Scientist: The target is a hemerythrin-like domain-containing protein: MPRTGVLLSLSREHHTSLVIARAARNAAESNDAALYLTAVKRIEAHWHDMLASHFAQEEALLQLVEDTLDTEIVSRILAEHEELCMLACESCALDSAVRLRRFGDLLAAHVRYEERVLFPQIQSHPRIADETEEPY

The starting nanobody, numbered sequentially along its chain, is: EVQLVESGGGVVQPGGSLRLSCAASGSTFSRKTVAWYRQAPGKQRELVALINSIDAIFSADSVKGRFTISRVNAKDTVYLQMNSLRPEDTALYYCYMWFFASGKIHSYWGQGTLVTVSS

The predicted pose of the binder on its target:
Amino acid sequence: MPRTGVLLSLSREHHTSLVIARAARNAAESNDAALYLTAVKRIEAHWHDMLASHFAQEEALLQLVEDTLDTEIVSRILAEHEELCMLACESCALDSAVRLRRFGDLLAAHVRYEERVLFPQIQSHPRIADETEEPY
Amino acid sequence: EVQLVESGGGVVQPGGSLRLSCAASGSTFSRKTVAWYRQAPGKQRELVALINSIDAIFSADSVKGRFTISRVNAKDTVYLQMNSLRPEDTALYYCYMWFFASGKIHSYWGQGTLVTVSS
Repeated sequence: MPRTGVLLSLSREHHTSLVIARAARNAAESNDAALYLTAVKRIEAHWHDMLASHFAQEEALLQLVEDTLDTEIVSRILAEHEELCMLACESCALDSAVRLRRFGDLLAAHVRYEERVLFPQIQSHPRIADETEEPY
Repeated sequence: EVQLVESGGGVVQPGGSLRLSCAASGSTFSRKTVAWYRQAPGKQRELVALINSIDAIFSADSVKGRFTISRVNAKDTVYLQMNSLRPEDTALYYCYMWFFASGKIHSYWGQGTLVTVSS
């Protein structure tokens, strides 16, 4: 089923995230310190420019549709949001190649989980299926 | 026992400002999701703004640019700064805390603080 409303908007942002996840993984595999530096700045910028707001909006949706969700799904989403923030939004103690590999792998897996597991379970909820994009 | 107590509501003219506060007892706000909801007479309760466990923020379109949520962990307090208030912002405002721990979702509501915007 095609996405509509707020889920369509989030799915479009997921496309950008997948591109950035791929680039992070490629940089990690390059063994090139200049590419590590560029990729680290890119994932930090992505956090600031899109991911932080994206995650907060998803968590607002989890609250909105709480009555229909398995707690295991909620637990996984929240844990992955925290780990991605730690990898992206401040100086991380991990070596850059390790940081970039883990960020790229986790972000891609996270997006796939939301698209394949979370969104299909919530897209028919009355609070989600509204034609207008809701501010929450 | 966890309790959330809102304060800072009142009567204000259109264009004015108010700052709502939410204080926790029996728990802290550190690494938890906190939100402000509001309910106007005859309407459903709606999300106003949210700050999650990692300080990421979402605000409803109806208040974006006018309302700002923030958290001060040293005071165990969450704020809602409300600027450029309009009559349609008149509502009972609730603090809500939500988090996952020990295999389950924990959620707590405050009692609410009334905001009235009229001249």

Colleague: Every structure and every verdict on binding here is computed, not measured.

Scientist: What is the expected affinity change for the nanobody's L50W+Y96T variant?

Colleague: A large decrease. In the starting design, CDR2 residue L50 lies against target A56 and A60, and CDR3 residue Y96 against target Q63. The variant cannot be placed reliably on the target. Tryptophan may crowd the alanine patch, or threonine may fall short of the glutamine.

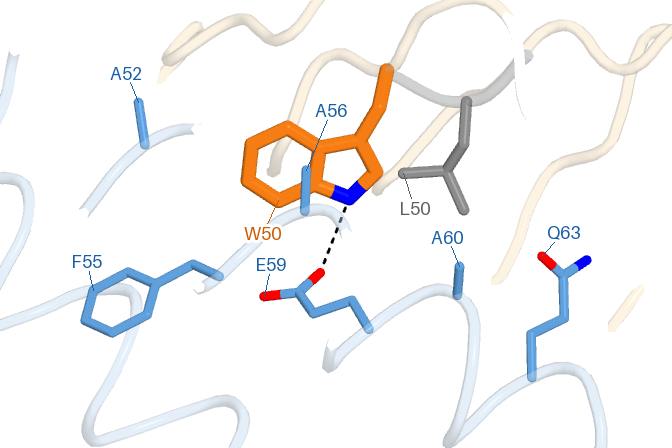
Binder L50W near target A56 and A60, with the old side chain gray, the new one orange and target residues blue. The close-ups each come from a single predicted structure, whose polar contacts are dashed; some don't hold up in repeat predictions, and the text doesn't count them.

Scientist: Is L50T+A56F predicted to be a stronger or weaker binder than the incumbent, our best design so far?

Colleague: Much weaker, with no dependable binding position. Binder A56 ordinarily meets target A52, where a phenyl ring may be hard to fit. Threonine at 50 also offers the target's alanines less hydrophobic surface than leucine.

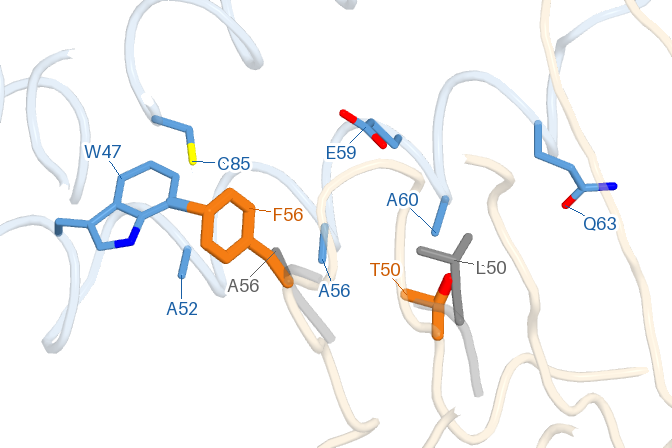
Binder L50T+A56F beside target A52, A56 and A60.

Scientist: Tighter or looser binding after F58N+S59D?

Colleague: Far looser, by prediction. Binder F58 rests on target A56, Q57 and Y136, while S59 has no lasting partner. The variant's placement is uncertain, but a small polar asparagine probably cannot replace the ring's packing.

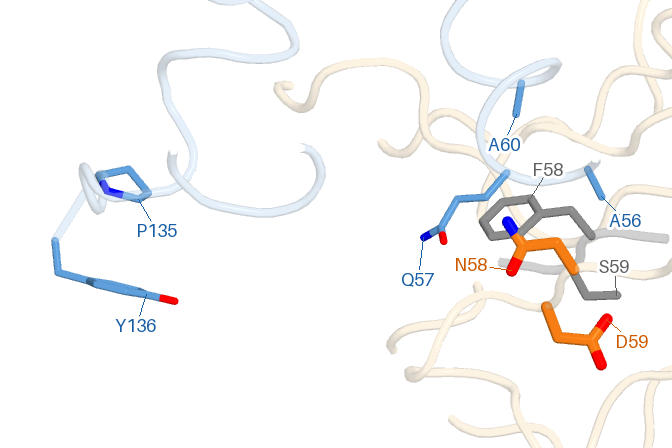
Binder F58N+S59D with target A56, Q57 and Y136.

Scientist: Does S53P+F58L+S59G strengthen the binder's hold on the target?

Colleague: No, predicted binding gets much weaker. Binder S53 hydrogen-bonds to target E82, whereas proline has no hydroxyl and only grazes target E59. L58 keeps target A56 and Q57 but misses Y136, and position 59 stays unengaged. The lost hydrogen bond may matter, as may the effects of proline and glycine on the loop's backbone.

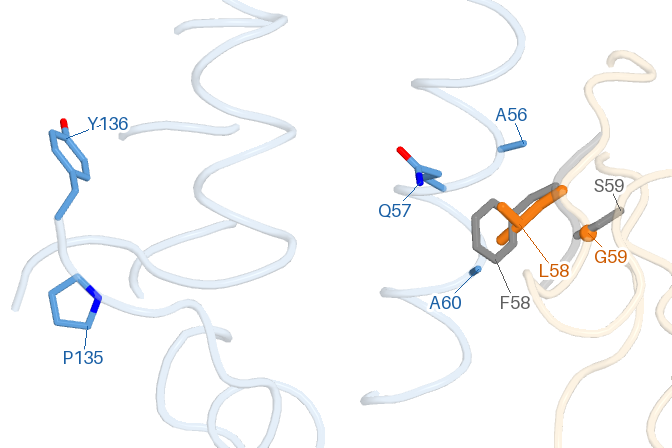
Binder F58L+S59G near target A56, Q57 and Y136.

Scientist: What affinity change is expected for A101G+I105Y?

Colleague: A large decrease. Binder Y105 meets target E66 and V74 just as isoleucine does, and position 101 has no regular contact either way. Nearby, however, binder W98 loses its packing against target L62 and V74. That suggests the pair disturbs how CDR3 sits.

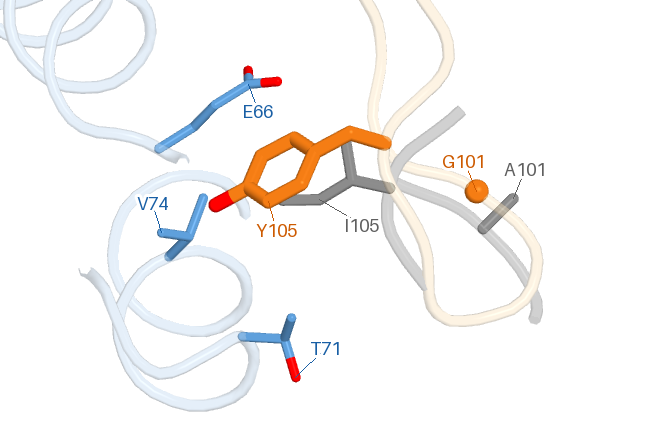
Binder A101G+I105Y with target E66, T71 and V74.

Scientist: Is S53Y+F58W+G103I stronger or weaker than the incumbent?

Colleague: Much weaker in the prediction, and no credible complex emerges. All three positions gain bulk: S53 at its hydrogen bond to target E82, F58 against target A56, Q57 and Y136, and G103 where it brushes target T71. Crowding is plausible, but cannot be pinned on any one.

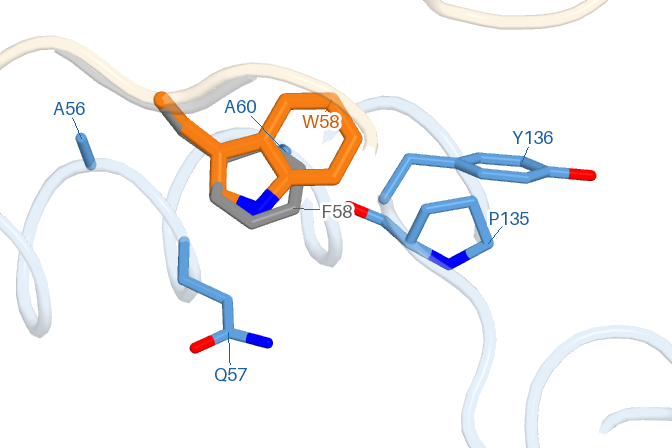
Binder F58W, laid onto the earlier design's pose, near target A56, Q57 and Y136.

Scientist: Tighter or looser after R31K+F58Y?

Colleague: Tighter, as modelled, so this design becomes the incumbent and both substitutions carry forward. Neither arginine nor lysine at CDR1 position 31 engages the target steadily. Binder Y58 keeps an aromatic ring on target A56 and Q57 but no longer meets Y136. The contacts do not explain the gain.

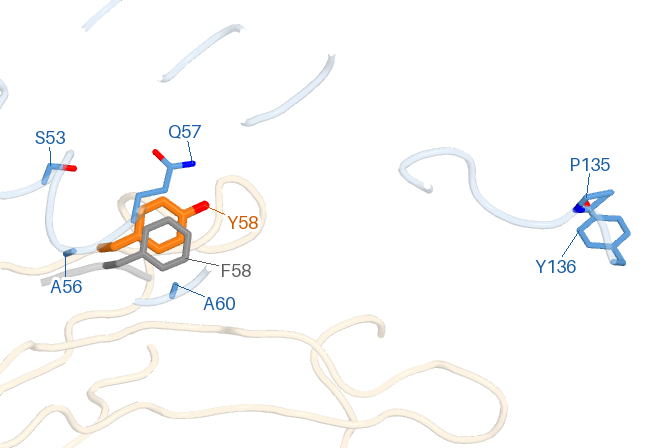
Binder F58Y beside target A56, Q57 and Y136.

Scientist: Does L50G+I105V strengthen the hold?

Colleague: No, computed binding gets far weaker, and the binder's position is unresolved. Glycine removes the side chain covering target A56 and A60, while valine shortens the one against target E66 and V74. Lost hydrophobic packing is a likely cost.

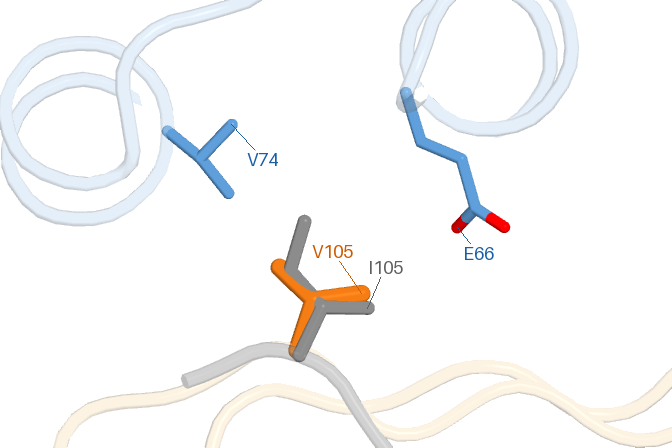
Binder I105V with target E66 and V74.

Scientist: What is the expected affinity change for L50D+I54T+Y96V?

Colleague: A steep decrease, with no trustworthy arrangement of the complex. Judging from the incumbent, D50 would put a charge against the target's alanines, and T54 would add polarity where isoleucine touches target W47, E82 and C85. Binder Y96 lies on target Q63 and hydrogen-bonds to E66, a bond valine's side chain cannot make.

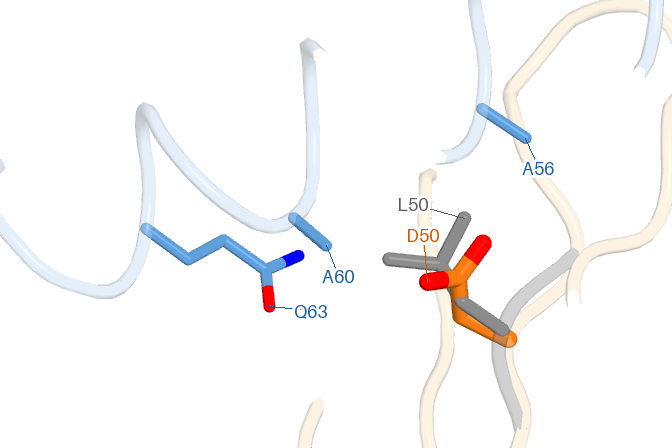
Binder L50D, placed on the earlier design's pose, near target A56, A60 and Q63.

Scientist: Is L50I+I54T+I105L a stronger or weaker binder than the incumbent?

Colleague: Far weaker, the prediction says, and it finds no convincing fit. The substitutions at binder 50 and 105 keep size and hydrophobicity but move the branch point, so shape may count against target A56, A60 and V74. Alternatively, I54T, shared with the previous design, may be too polar beside target W47.

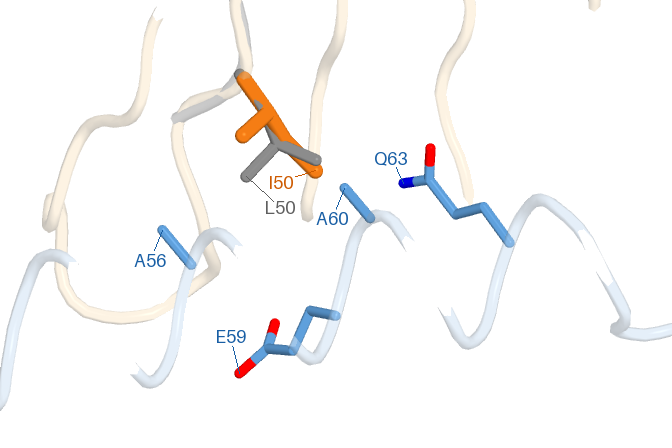
Binder L50I, overlaid on the earlier design's pose, with target A56 and A60.

Scientist: Tighter or looser after W98N+I105K?

Colleague: Much looser is the expectation. Binder W98 spans target L62, Q63, V74 and L78 and hydrogen-bonds to E66, while I105 also covers E66 and V74. The variant has no reliable placement. Lysine could in principle pair with the glutamate, but two polar side chains probably suit this largely hydrophobic patch poorly.

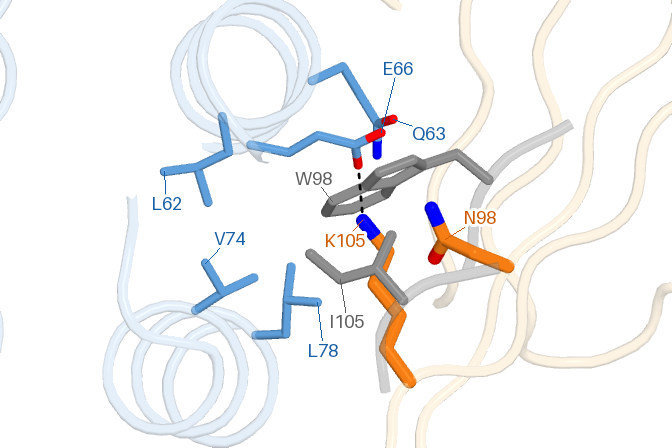
Binder W98N+I105K among target L62, Q63, E66, V74 and L78.

Scientist: Does I57G+F100L strengthen binding?

Colleague: No, predicted binding gets weaker, though less drastically. Binder position 57 only skims target S53 and A56, before and after. F100 rests on target T71 and S75, whereas leucine keeps just S75, and binder I105 loses target V74. Thinner CDR3 packing could be responsible, or glycine could loosen CDR2.

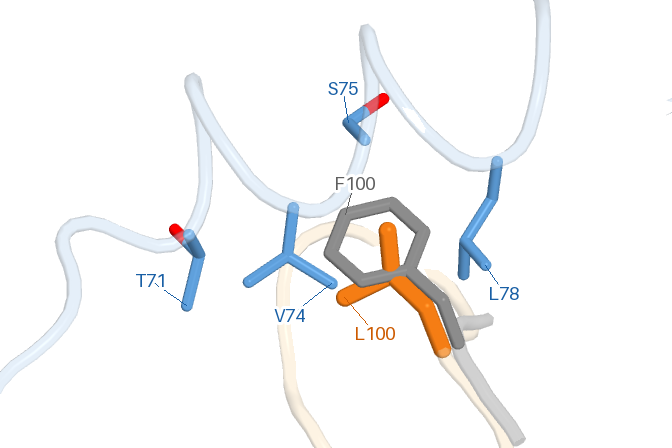
Binder F100L near target T71, V74 and S75.

Scientist: What affinity change is expected for Y58F+F100V+I105W?

Colleague: An increase, making this the incumbent. Binder 58 returns to phenylalanine, still on target A56 and Q57, and position 100 shifts from target T71 and S75 to V74. W105 keeps target E66 and V74, adds L62 and Q63, and hydrogen-bonds to E66. Binder W98 gives up target L62 and its own bond to E66, but gains E59. Elsewhere, binder K31 forms a salt bridge with target E82, and I54 reaches target H81. Tryptophan's broad ring and NH donor seem well matched to a hydrophobic patch edged by glutamate, though no design isolates that substitution.

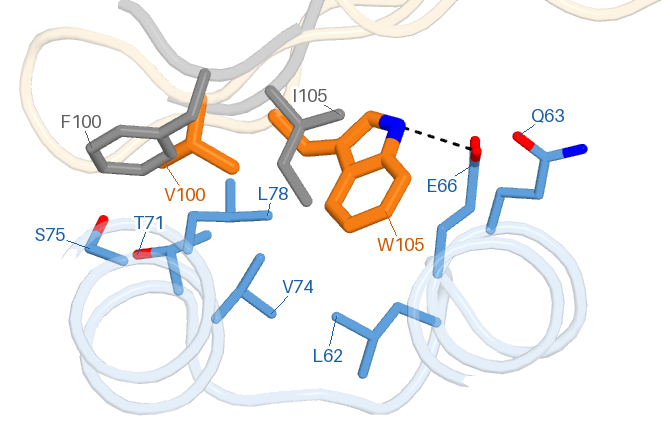
Binder F100V+I105W with target L62, Q63, E66, T71 and V74.

Scientist: Is N52E+F58W stronger or weaker than this incumbent?

Colleague: Much weaker by prediction, without a clear binding position. Binder N52 touches and hydrogen-bonds to target E59, so glutamate there would probably set two negative charges against each other. Tryptophan at 58 may also fit poorly over target A56 and Q57.

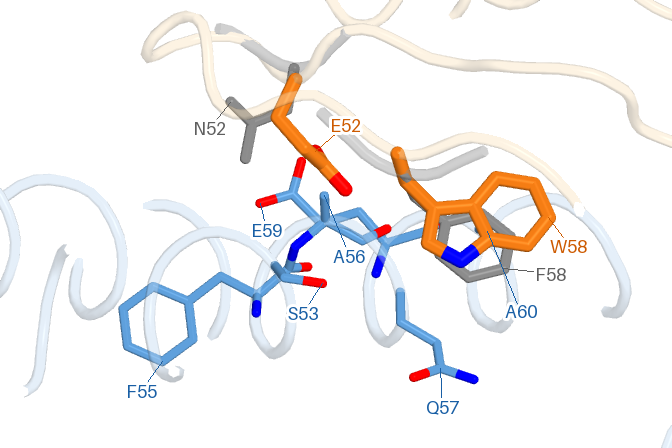
Binder N52E+F58W, laid onto the earlier design's pose, near target A56, Q57 and E59.

Scientist: Tighter or looser after A56I+G103R?

Colleague: Far looser, as computed. Binder R103 keeps the backbone hydrogen bond to target T71 and adds a salt bridge to E72. But binder 56 trades target A52 for W47, K31 loses its bridge to target E82, T33 its hydrogen bond to target E59, and L50 its contact with target A56. Extra bulk at binder 56 may displace the neighboring interface, which would fit the A56F design too. A new salt bridge does not guarantee a net gain.

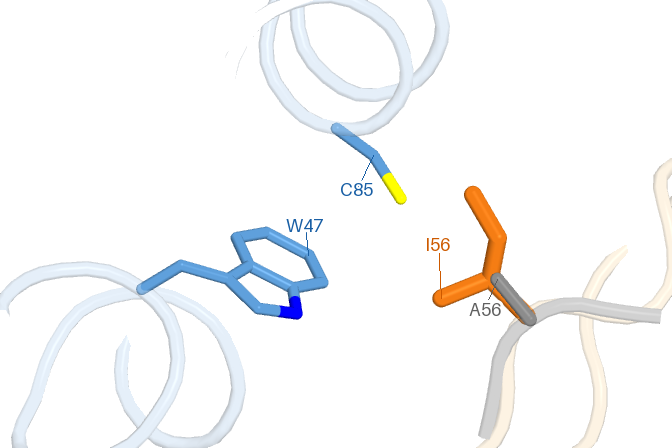
Binder A56I near target W47 and C85, with the old binder laid onto the new pose.

Scientist: Does F29S+I54V strengthen the hold?

Colleague: Yes, it strengthens predicted binding, and both substitutions are kept. Binder 29 has no steady target contact in either form. V54 retains target W47, E82 and C85 while letting go of H81. Binder S53 regains its hydrogen bond to target E82 as K31's salt bridge disappears, and W98 recovers target L62. A smaller, still hydrophobic residue at 54 may let CDR2 settle better, although F29S could contribute indirectly.

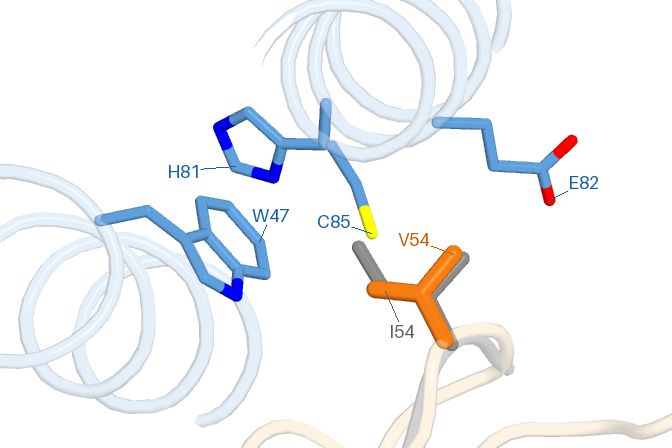
Binder I54V with target W47, H81, E82 and C85.

Scientist: What is the expected affinity change for L50F+I57L+F58H?

Colleague: A large decrease, so the incumbent stays. In the incumbent, binder L50 covers target A56 and A60, binder I57 lightly brushes target S53 and A56, and binder F58 rests on target A56, Q57 and Y136. How the variant sits on the target is unclear. A rigid phenyl ring at 50 may be too bulky for the alanine patch, and the smaller, more polar histidine at 58 may pack less well than phenylalanine.

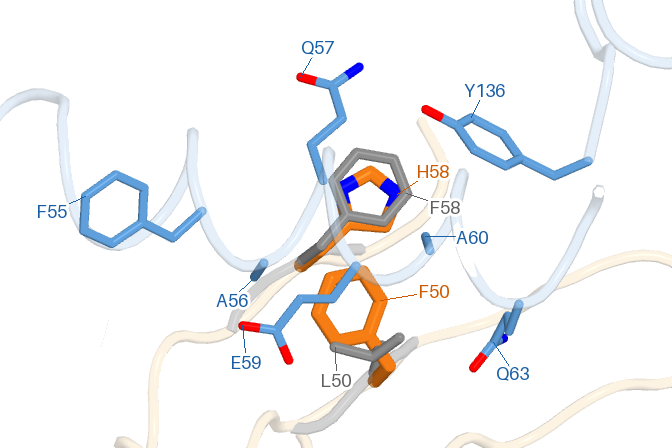
Binder L50F+F58H, laid onto the earlier design's pose, near target A56, Q57, A60 and Y136.

Scientist: Which design is best overall?

Colleague: The one that adds F29S+I54V, which makes it F29S+R31K+I54V+F100V+I105W relative to the start. It is predicted to bind far better than the starting nanobody, with a confidently modelled interface. Its sequence is: EVQLVESGGGVVQPGGSLRLSCAASGSTSSKKTVAWYRQAPGKQRELVALINSVDAIFSADSVKGRFTISRVNAKDTVYLQMNSLRPEDTALYYCYMWFVASGKWHSYWGQGTLVTVSS

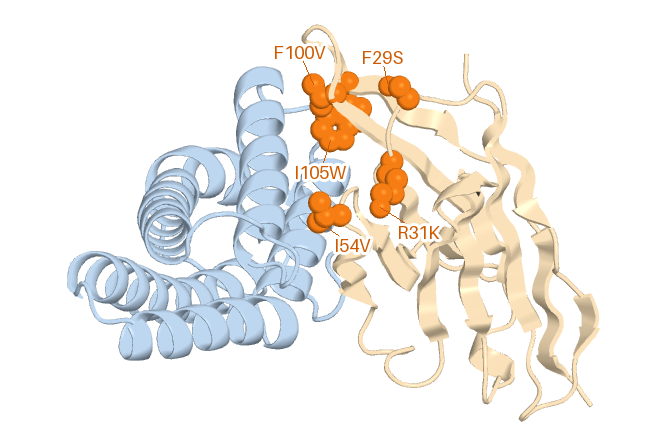
The whole final complex, with the target pale blue, the binder pale orange and side chains that differ from the start as orange spheres.

Scientist: So what does this target want from a binder?

Colleague: The predictions favor closely fitted hydrophobic side chains on its helices, with hydrogen-bond donors facing its glutamates. In CDR2, that means L50 on target A56 and A60, a compact V54 against target W47 and C85, a small alanine at 56 beside target A52, and phenylalanine or tyrosine at 58 over target A56 and Q57. In CDR3, they favor W98 and W105 sharing target L62, Q63 and V74, with V100 against target T71 and V74.

The modelled hydrogen bonds run from binder T33 and N52 to target E59, S53 to target E82, Y96 and W105 to target E66, Y37 and W98 to target Q63, and the G103 backbone to target T71.

The predictions disfavor designs that replace binder L50, enlarge binder A56, put polar side chains at 54 or 98, give up the serine at 53, or bring an acid to 52. Those substitutions all come in combination with others, so each warning is an inference about its position.